# A helical minibinder against a HigA antidote protein

Target, a HigA family addiction module antidote protein from Alphaproteobacteria: MTRPATHPGEILSDELEVLGVTAAELARQLGVPANRVSQIIHGKRAVTGDTALRLGHWFGMNPQFWLNLQSAYDLRIARNAAGAEIDALPTREGAVQK

Starting binder, a 69-residue miniprotein: SLEERRLRRIRNLLADAGPEMQNTFRRLAAEEGIDPAIVERLISDPSPEDDDPDFARQLAEYFKRVLSQ

The predicted pose of the binder on its target:
């Protein structure tokens, strides 16, 4: 059974809506290309370490929060696509038990 | 509402959390003074797939921000 995948951009979009700040204005304040934030918000761009540091600084949050959101998204997407297949693969314990 | 949507995001993230991550989230939310009844409405059966206490800490801090705004 698949579960919803929460892209970090969904969290970012909600937080900007709370503040009334546009994606373009945030991009300007972060010092990143003009459409960088909108690409993240629409799920077209991953959050990298550089972006996580800039977001963490701007929001006053631990930058790891943004990277953890990205990692959780990547894992959920991969599990939805191939989780049952991966669960059927051997583990190190099973493969090396001799 | 916007608050409901923000809380739904947290619930979805906790749905992937393993038992240690969920327990860490409960403990940290309690330390922040959040009503346990509210926390338990966000938590579902634990997932064996993700069990990250650092993420639990940061998610609890985000949850406090959502409730205070």
């Amino acid at each position: 059974m698949t579960r919803p995948a929460t892209h970090p951009g969904e969290i970012l979009s909600d937080e900007l809506e709370v503040l009334g700040v546009t994606a373009a204005e945030l991009a300007r304040q972060l010092g990143v290309p003009a459409n960088r934030v909108s690409q993240i918000i629409h799920g077209k761009r991953a959050v990298t370490g550089d972006t996580a540091l800039r977001l963490g600084h701007w929001f006053g949050m631990n930058p790891q929060f943004w990277l953890n959101l990205q990692s959780a998204y990547d894992l959920r997407i991969a599990r939805n696509a191939a989780g049952a297949e991966i669960d059927a693969l051997p583990t190190r314990e099973g493969a090396v038990q001799k | 509402s916007l608050e409901e949507r923000r809380l739904r995001r947290i619930r979805n993230l906790l749905a992937d959390a393993g038992p240690e991550m969920q327990n860490t989230f409960r403990r940290l939310a309690a330390e922040e003074g959040i009503d346990p009844a509210i926390v338990e409405r966000l938590i579902s059966d634990p997932s064996p797939e993700d069990d990250d206490p650092d993420f639990a800490r940061q998610l609890a801090e985000y949850f406090k921000r959502v409730l205070s705004q």

The site combined an acidic helical face of the target (Glu10, Asp14, Glu15 and Glu17) with nonpolar side chains (Ile11, Val18, Met61, Phe65 and Leu69) and a basic edge (Arg3 and Arg76). Helix 1 of the starting binder formed salt bridges to the acidic face through Arg5, Arg6 and Arg9, and to the basic edge through Asp16. Helix 4 contributed Phe55, Gln58, Tyr62 and Arg65.

All structures and binding effects described here were computed, and none was measured. Each step applied mutations to the template, meaning the best design up to that point.

## Step 1: R9H/I10V/A15L

With R9H/I10V/A15L, predicted affinity decreased. In the template, binder Arg9 had formed salt bridges with target Glu10 and Asp14, and the backbone of binder Ala15 had hydrogen-bonded to target Arg3. Ile10 had made no lasting contact. The mutant could not be placed reliably on the target, so the loss could not be traced to a particular interaction. The template was kept.

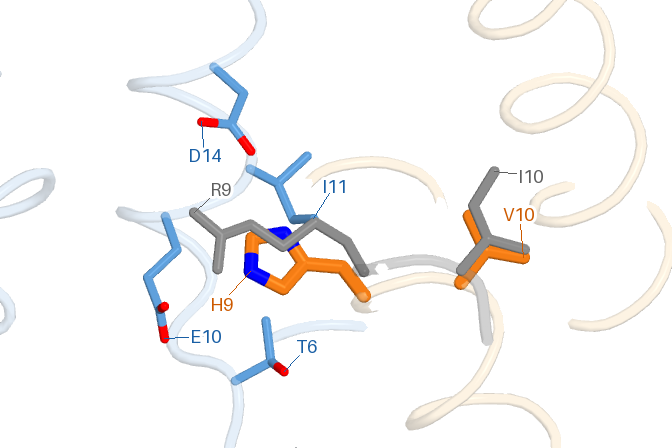
R9H and I10V near target Thr6, Glu10, Ile11 and Asp14, with old side chains in gray, new ones in orange and target residues in blue. The close-ups each come from a single predicted structure, whose polar contacts are dashed; the text goes by what most predictions agree on, which may be fewer bonds.

## Step 2: R6M/D54L/Y62W

The R6M/D54L/Y62W variant was predicted to bind much more weakly. Binder Arg6 had paired with target Glu15 while lying against Asp14 and Val18. Binder Tyr62 had hydrogen-bonded to the same glutamate and rested on target Ile11 and Phe65, whereas Asp54 had been peripheral. Methionine cannot form a salt bridge and tryptophan lacks the tyrosine hydroxyl, so Glu15 may have lost its partners. No dependable model of the complex emerged to confirm this.

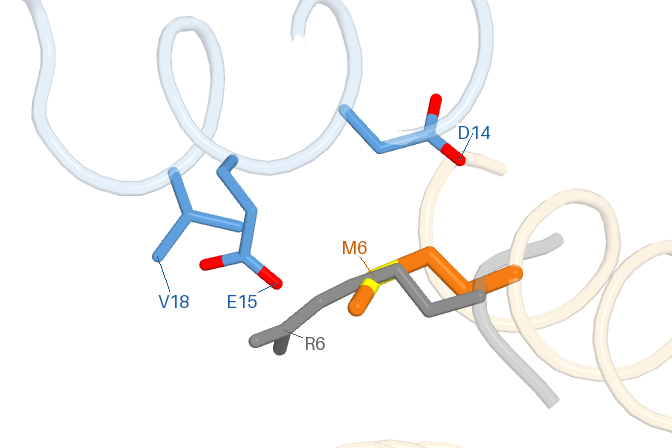
R6M beside target Asp14, Glu15 and Val18.

## Step 3: L13V/D54E/K64F

The calculation favored L13V/D54E/K64F, and this design became the template. The binder settled into a shifted pose. Its Leu13 had touched target Leu69, while the shorter Val13 also reached Thr6 and Ile11. Binder Lys64 had made no persistent contact, but Phe64 lay against target Ile11, Glu15 and Met61. Binder Phe63 also came onto target Phe65, although Phe55 left target Asn68 and Glu54 had no steady partner.

Covering nonpolar target surface with valine and an aromatic ring plausibly outweighed the lost contacts, but the contributions of the mutations were not separated.

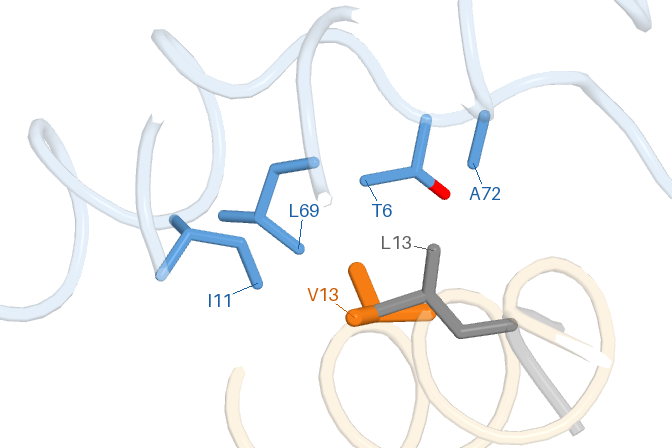
L13V among target Thr6, Ile11, Leu69 and Ala72.

## Step 4: I43V/F64R

A large drop in predicted affinity followed I43V/F64R. Binder Arg64 retained none of the contacts that Phe64 had made with target Ile11, Glu15 and Met61. The pose moved again, and binder Val13 came away from Ile11. Position 43 was outside the interface with either residue. Since neither lysine nor arginine at position 64 engaged the target, this patch appeared to suit a ring better than a flexible cation, despite the nearby glutamate. The template was unchanged.

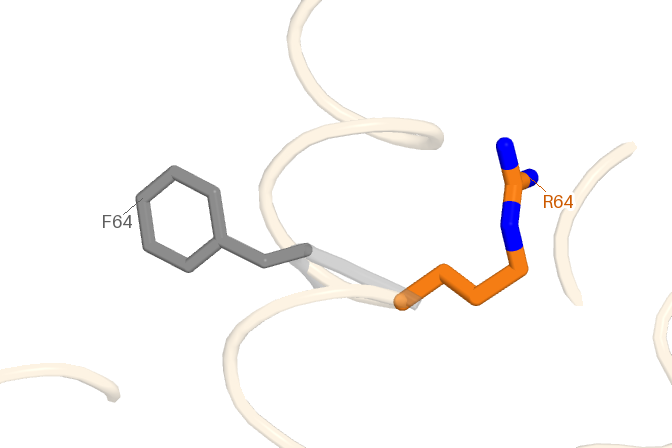
F64R, with the old binder laid onto the new pose and no target residue close enough to be drawn.

## Step 5: R9H/F55E

The design carrying R9H/F55E was a better predicted binder and replaced the template. Binder His9 exchanged the arginine's salt bridges for hydrogen bonds to the same target residues, Glu10 and Asp14, and still lay against Thr6. A compact polar ring could therefore satisfy these carboxylates in the model. Position 55 had no steady contact before or after mutation. At the binder's C terminus, Gln69 gained a backbone hydrogen bond to target Gly60 and packing against Met61.

R9H had also been present in step 1, so its effect may have depended on the pose or on the accompanying mutations.

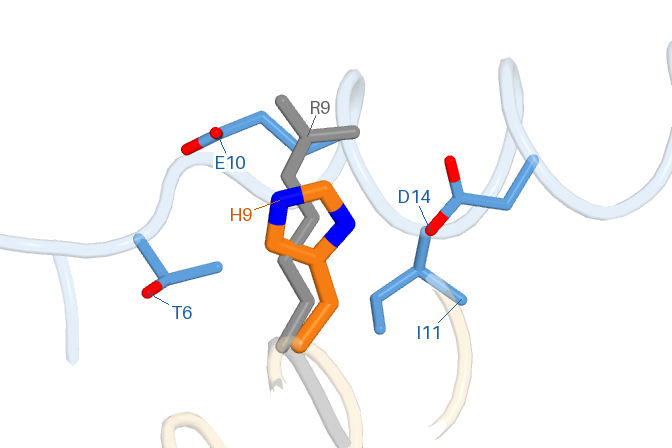
R9H with target Thr6, Glu10, Ile11 and Asp14.

## Step 6: I10V/A17M

Predicted affinity increased with I10V/A17M, and both mutations were carried forward. Binder Ala17 had only grazed target Ala72, whereas the longer, flexible Met17 packed against target Asn68. Binder Val10, like the isoleucine before it, scarcely reached target Ile11.

Other contacts were redistributed. Binder Asp16 packed against target Arg76, and binder Phe64 gained target Phe65 while losing Met61. Binder Ser68 took over from Leu67 against Met61, and the bond from Gln69 to target Gly60 disappeared. The reach of methionine offered a reasonable explanation for the gain, though A17M was not tested alone.

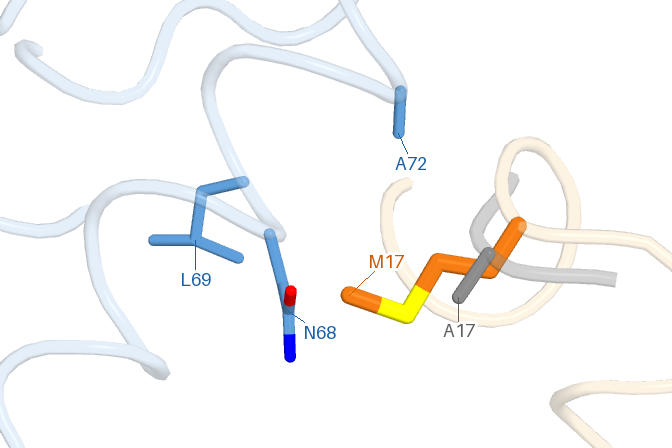
A17M next to target Asn68, Leu69 and Ala72.

## Step 7: I34A/L42V/S44T

The I34A/L42V/S44T mutant was expected to be a much weaker binder. None of these positions, in helix 3 and the preceding loop, held a contact with the target before or after. Binder Ala15 and Phe64 even gained contacts, with target Arg3 and Met61 respectively, so the interface did not account for the result. Shortening two hydrophobic side chains may have loosened the binder's own core.

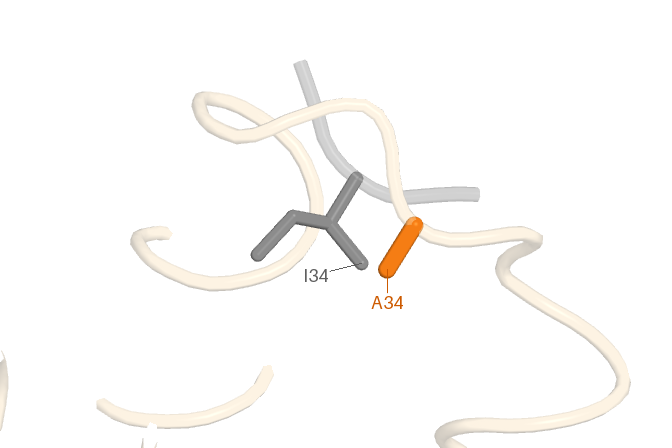
I34A, with the old binder laid onto the new pose and no target residue within drawing range.

## Step 8: A15L/E20A/F63I

The combination A15L/E20A/F63I was disfavored by the calculation. Binder Leu15 packed against target Arg3, which alanine had only brushed, but binder Asn12 lost its backbone hydrogen bond to that arginine. Binder Ile63 did not maintain the contact of Phe63 with target Phe65, and position 20 stayed clear of the target. The backbone hydrogen bonds from binder Ser68 and Gln69 to target Asn62 were also lost. The added packing probably did not repay these losses, and the step 6 template remained.

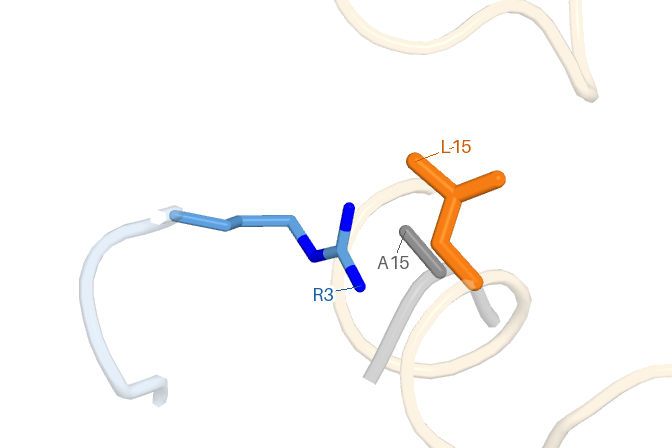
A15L beside target Arg3.

## Step 9: R5K/F63W/Q69M

With R5K/F63W/Q69M, the binder was predicted to bind far more weakly. Its Lys5 preserved the salt bridges of Arg5 to target Asp14 and Glu17, and its Trp63 kept target Phe65 while adding Ile11. Binder Met69, however, barely met target Asn62, to which Gln69 had made a backbone hydrogen bond. That loss or the bulk of tryptophan may have mattered, but the contacts did not explain so large a decline.

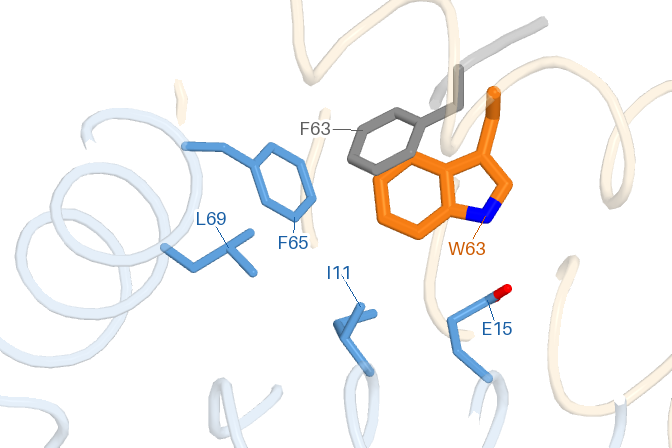
F63W with target Ile11, Glu15, Phe65 and Leu69.

## Step 10: S44T/D52E

The S44T/D52E pair gave a poorer predicted binder. Both mutations were conservative, neither position engaged the target, and no contacts changed elsewhere. The interface thus offered no explanation, although an effect on the binder's helix 3 or the following loop was possible.

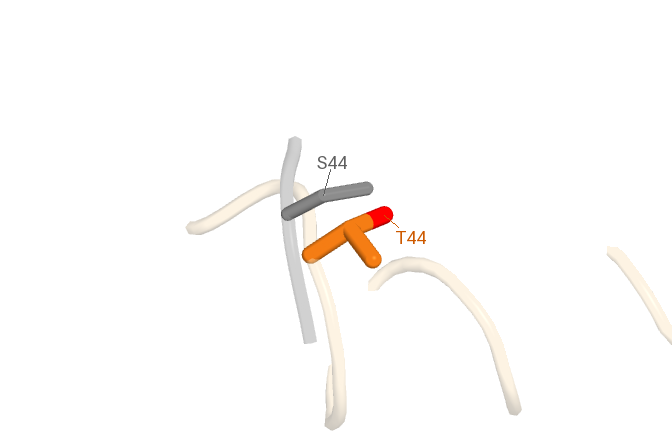
S44T, with no target residue near enough to be shown.

## Step 11: Q22A/L42V

Predicted affinity fell sharply with Q22A/L42V. Both positions lay away from the target, yet binder Phe64 left target Ile11 and made contact with Phe59 and Met61. L42V was shared with step 7, which suggested that leucine helped support the binder's fold. Other mutations accompanied it on both occasions, so this remained an inference.

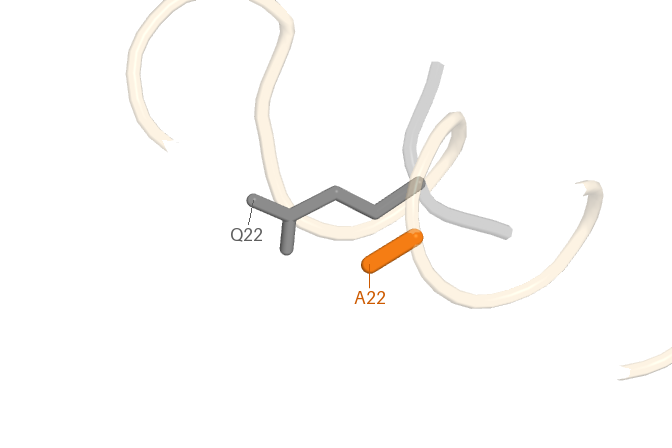
Q22A, with no target residue close enough to be drawn.

## Step 12: A15L/E20A

The calculation strongly disfavored A15L/E20A. As in step 8, binder Leu15 lay against target Arg3, binder Asn12 lost its hydrogen bond there, and Ala20 made no contact. Binder Phe64 also gave up target Ile11 for Phe59, Met61 and Trp66. Touching more nonpolar residues was evidently no guarantee of a better fit. The penalty exceeded that of step 8 even though Phe63 was retained, suggesting that the effects were not additive.

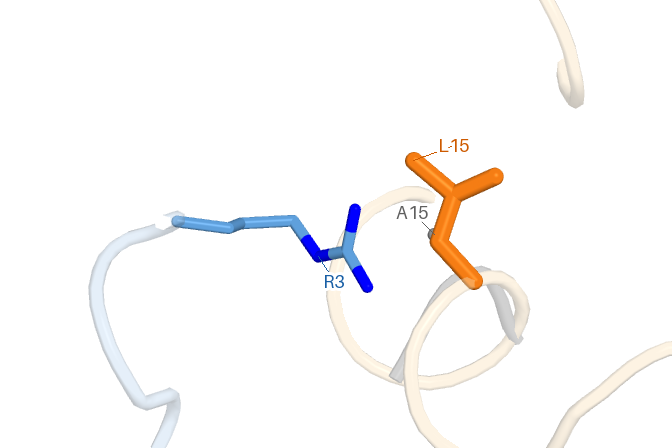
A15L near target Arg3.

## Step 13: L2F/R6A

The L2F/R6A design was expected to be a far weaker binder. The pose shifted, and binder Phe2 lay among target Ile11, Glu15, Phe59, Met61, Phe65 and Trp66, whereas Leu2 had rested on Glu17 and Val18. Binder Ala6 lost the salt bridge to target Glu15 and the packing on Asp14 and Val18. Binder Arg5 switched from target Asp14 and Glu17 to Glu15, and binder His9 lost its hydrogen bond to target Glu10. Extensive aromatic packing apparently could not compensate for rearranging this polar network.

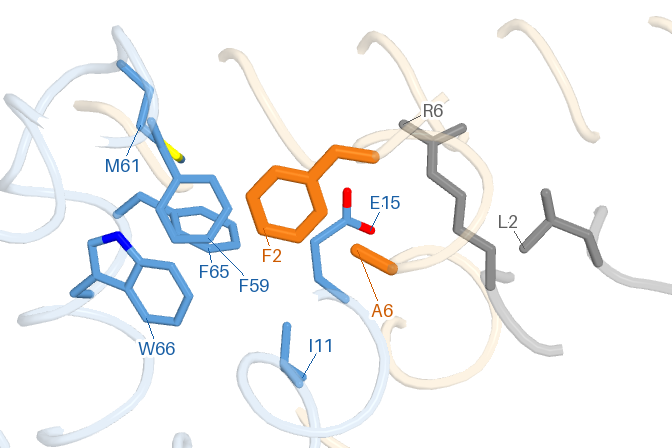
L2F and R6A with target Ile11, Glu15, Phe59, Met61, Phe65 and Trp66, the old binder being laid onto the new pose.

## Step 14: A15L/F63I

For A15L/F63I, predicted affinity decreased. Binder Leu15 again met target Arg3, while binder Ile63 lost target Phe65. The hydrogen bonds from binder Ser68 and Gln69 to target Asn62 disappeared, as in step 8, hinting that the ring at position 63 helped seat the end of helix 4. Every design containing A15L had been disfavored, although that mutation was never isolated.

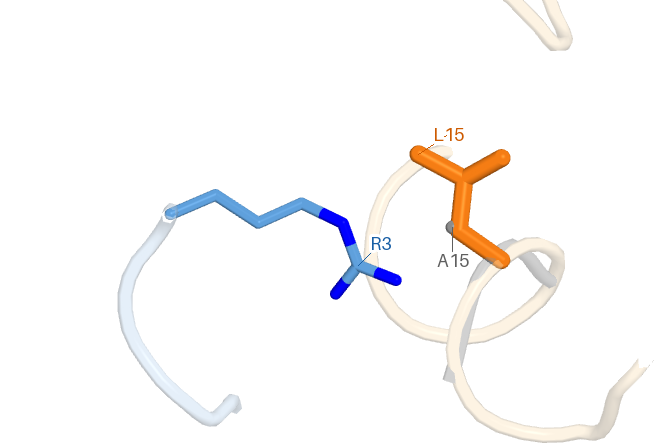
A15L and the neighboring target residue Arg3.

## Step 15: R27A/A56S

The R27A/A56S variant was a much poorer predicted binder. Neither position made steady contact with the target, but binder Ser68 and Gln69 lost their backbone hydrogen bonds to target Asn62. Serine favors helices less than alanine does, so A56S might have unsettled helix 4. An internal role for Arg27 was equally possible.

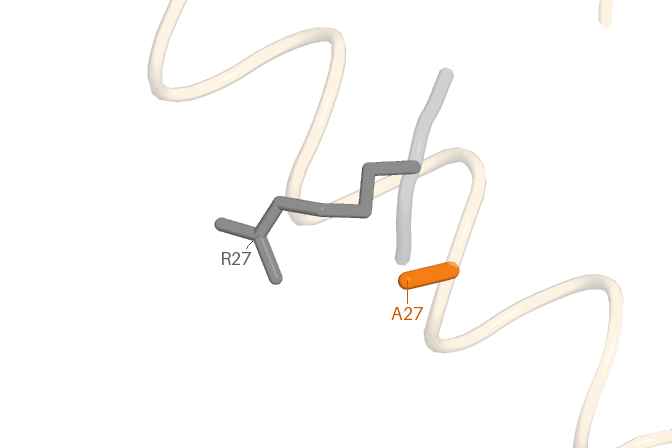
R27A, with no target residue in drawing range.

## Step 16: L2I/R6H

With L2I/R6H, predicted affinity decreased greatly. Binder Ile2 left target Val18 and only skimmed Glu17. Binder His6 hydrogen-bonded to target Asp14 and Glu17, but did not reproduce the arginine's salt bridge to Glu15 or its packing on Val18. Binder Arg5 also lost target Asp14, and binder Phe64 lost target Ile11. Methionine, alanine and histidine at position 6 had all accompanied large losses, consistent with a need for both length and positive charge, though each came with other mutations.

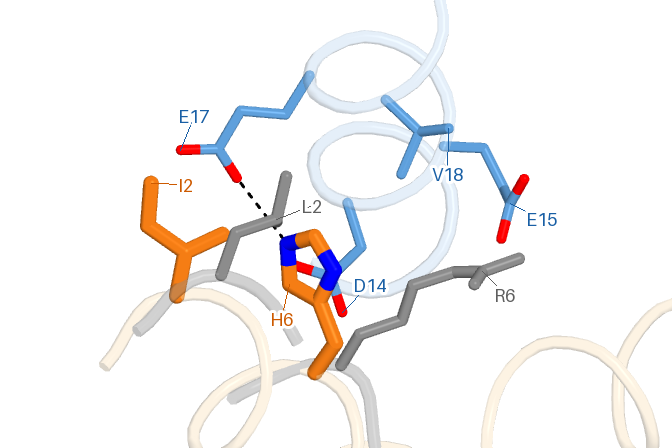
R6H and L2I beside target Asp14, Glu15, Glu17 and Val18.

## The resulting design

The best design overall was that of step 6, carrying R9H/I10V/L13V/A17M/D54E/F55E/K64F. Its interface was modelled with confidence, and it was predicted to bind much more tightly than the starting binder.

Final sequence: SLEERRLRHVRNVLADMGPEMQNTFRRLAAEEGIDPAIVERLISDPSPEDDDPEEARQLAEYFFRVLSQ

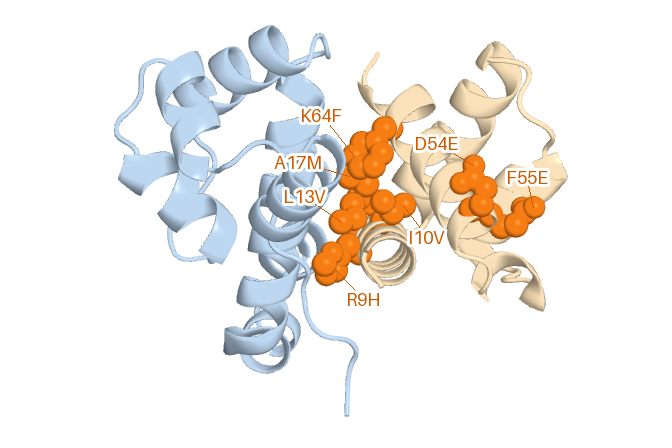
The final complex, with the target in pale blue, the binder in pale orange and the side chains that differ from the start as orange spheres.

## What this target wants from a binder

Along the target's acidic face, the predictions favored long basic side chains at binder positions 5 and 6, with Arg5 bridging to Asp14 and Glu17 and Arg6 to Glu15. Binder Leu2 covered target Val18, and histidine at position 9 supplied hydrogen bonds to target Glu10 and Asp14. At the basic edge, binder Asp16 paired with target Arg3 and Arg76, while binder Asn12 made a backbone hydrogen bond to Arg3.

On the nonpolar surface, the favored design placed a compact valine at position 13 against target Thr6, Ile11 and Leu69, with Met17 reaching target Asn68. Binder Phe63, Phe64 and Leu67 gathered around target Phe65, and Phe64 also covered target Ile11. Backbone hydrogen bonds from binder Ser68 and Gln69 to target Asn62 completed the interface.

The calculations argued against designs that replaced Leu2 or Arg6, put a cation at position 64, exchanged Phe63 for isoleucine or tryptophan, or enlarged Ala15 to leucine. They also disfavored several changes away from the interface, including those that trimmed Ile34 or Leu42. Because mutations were always combined, these preferences were better supported as a pattern than as rules for single residues.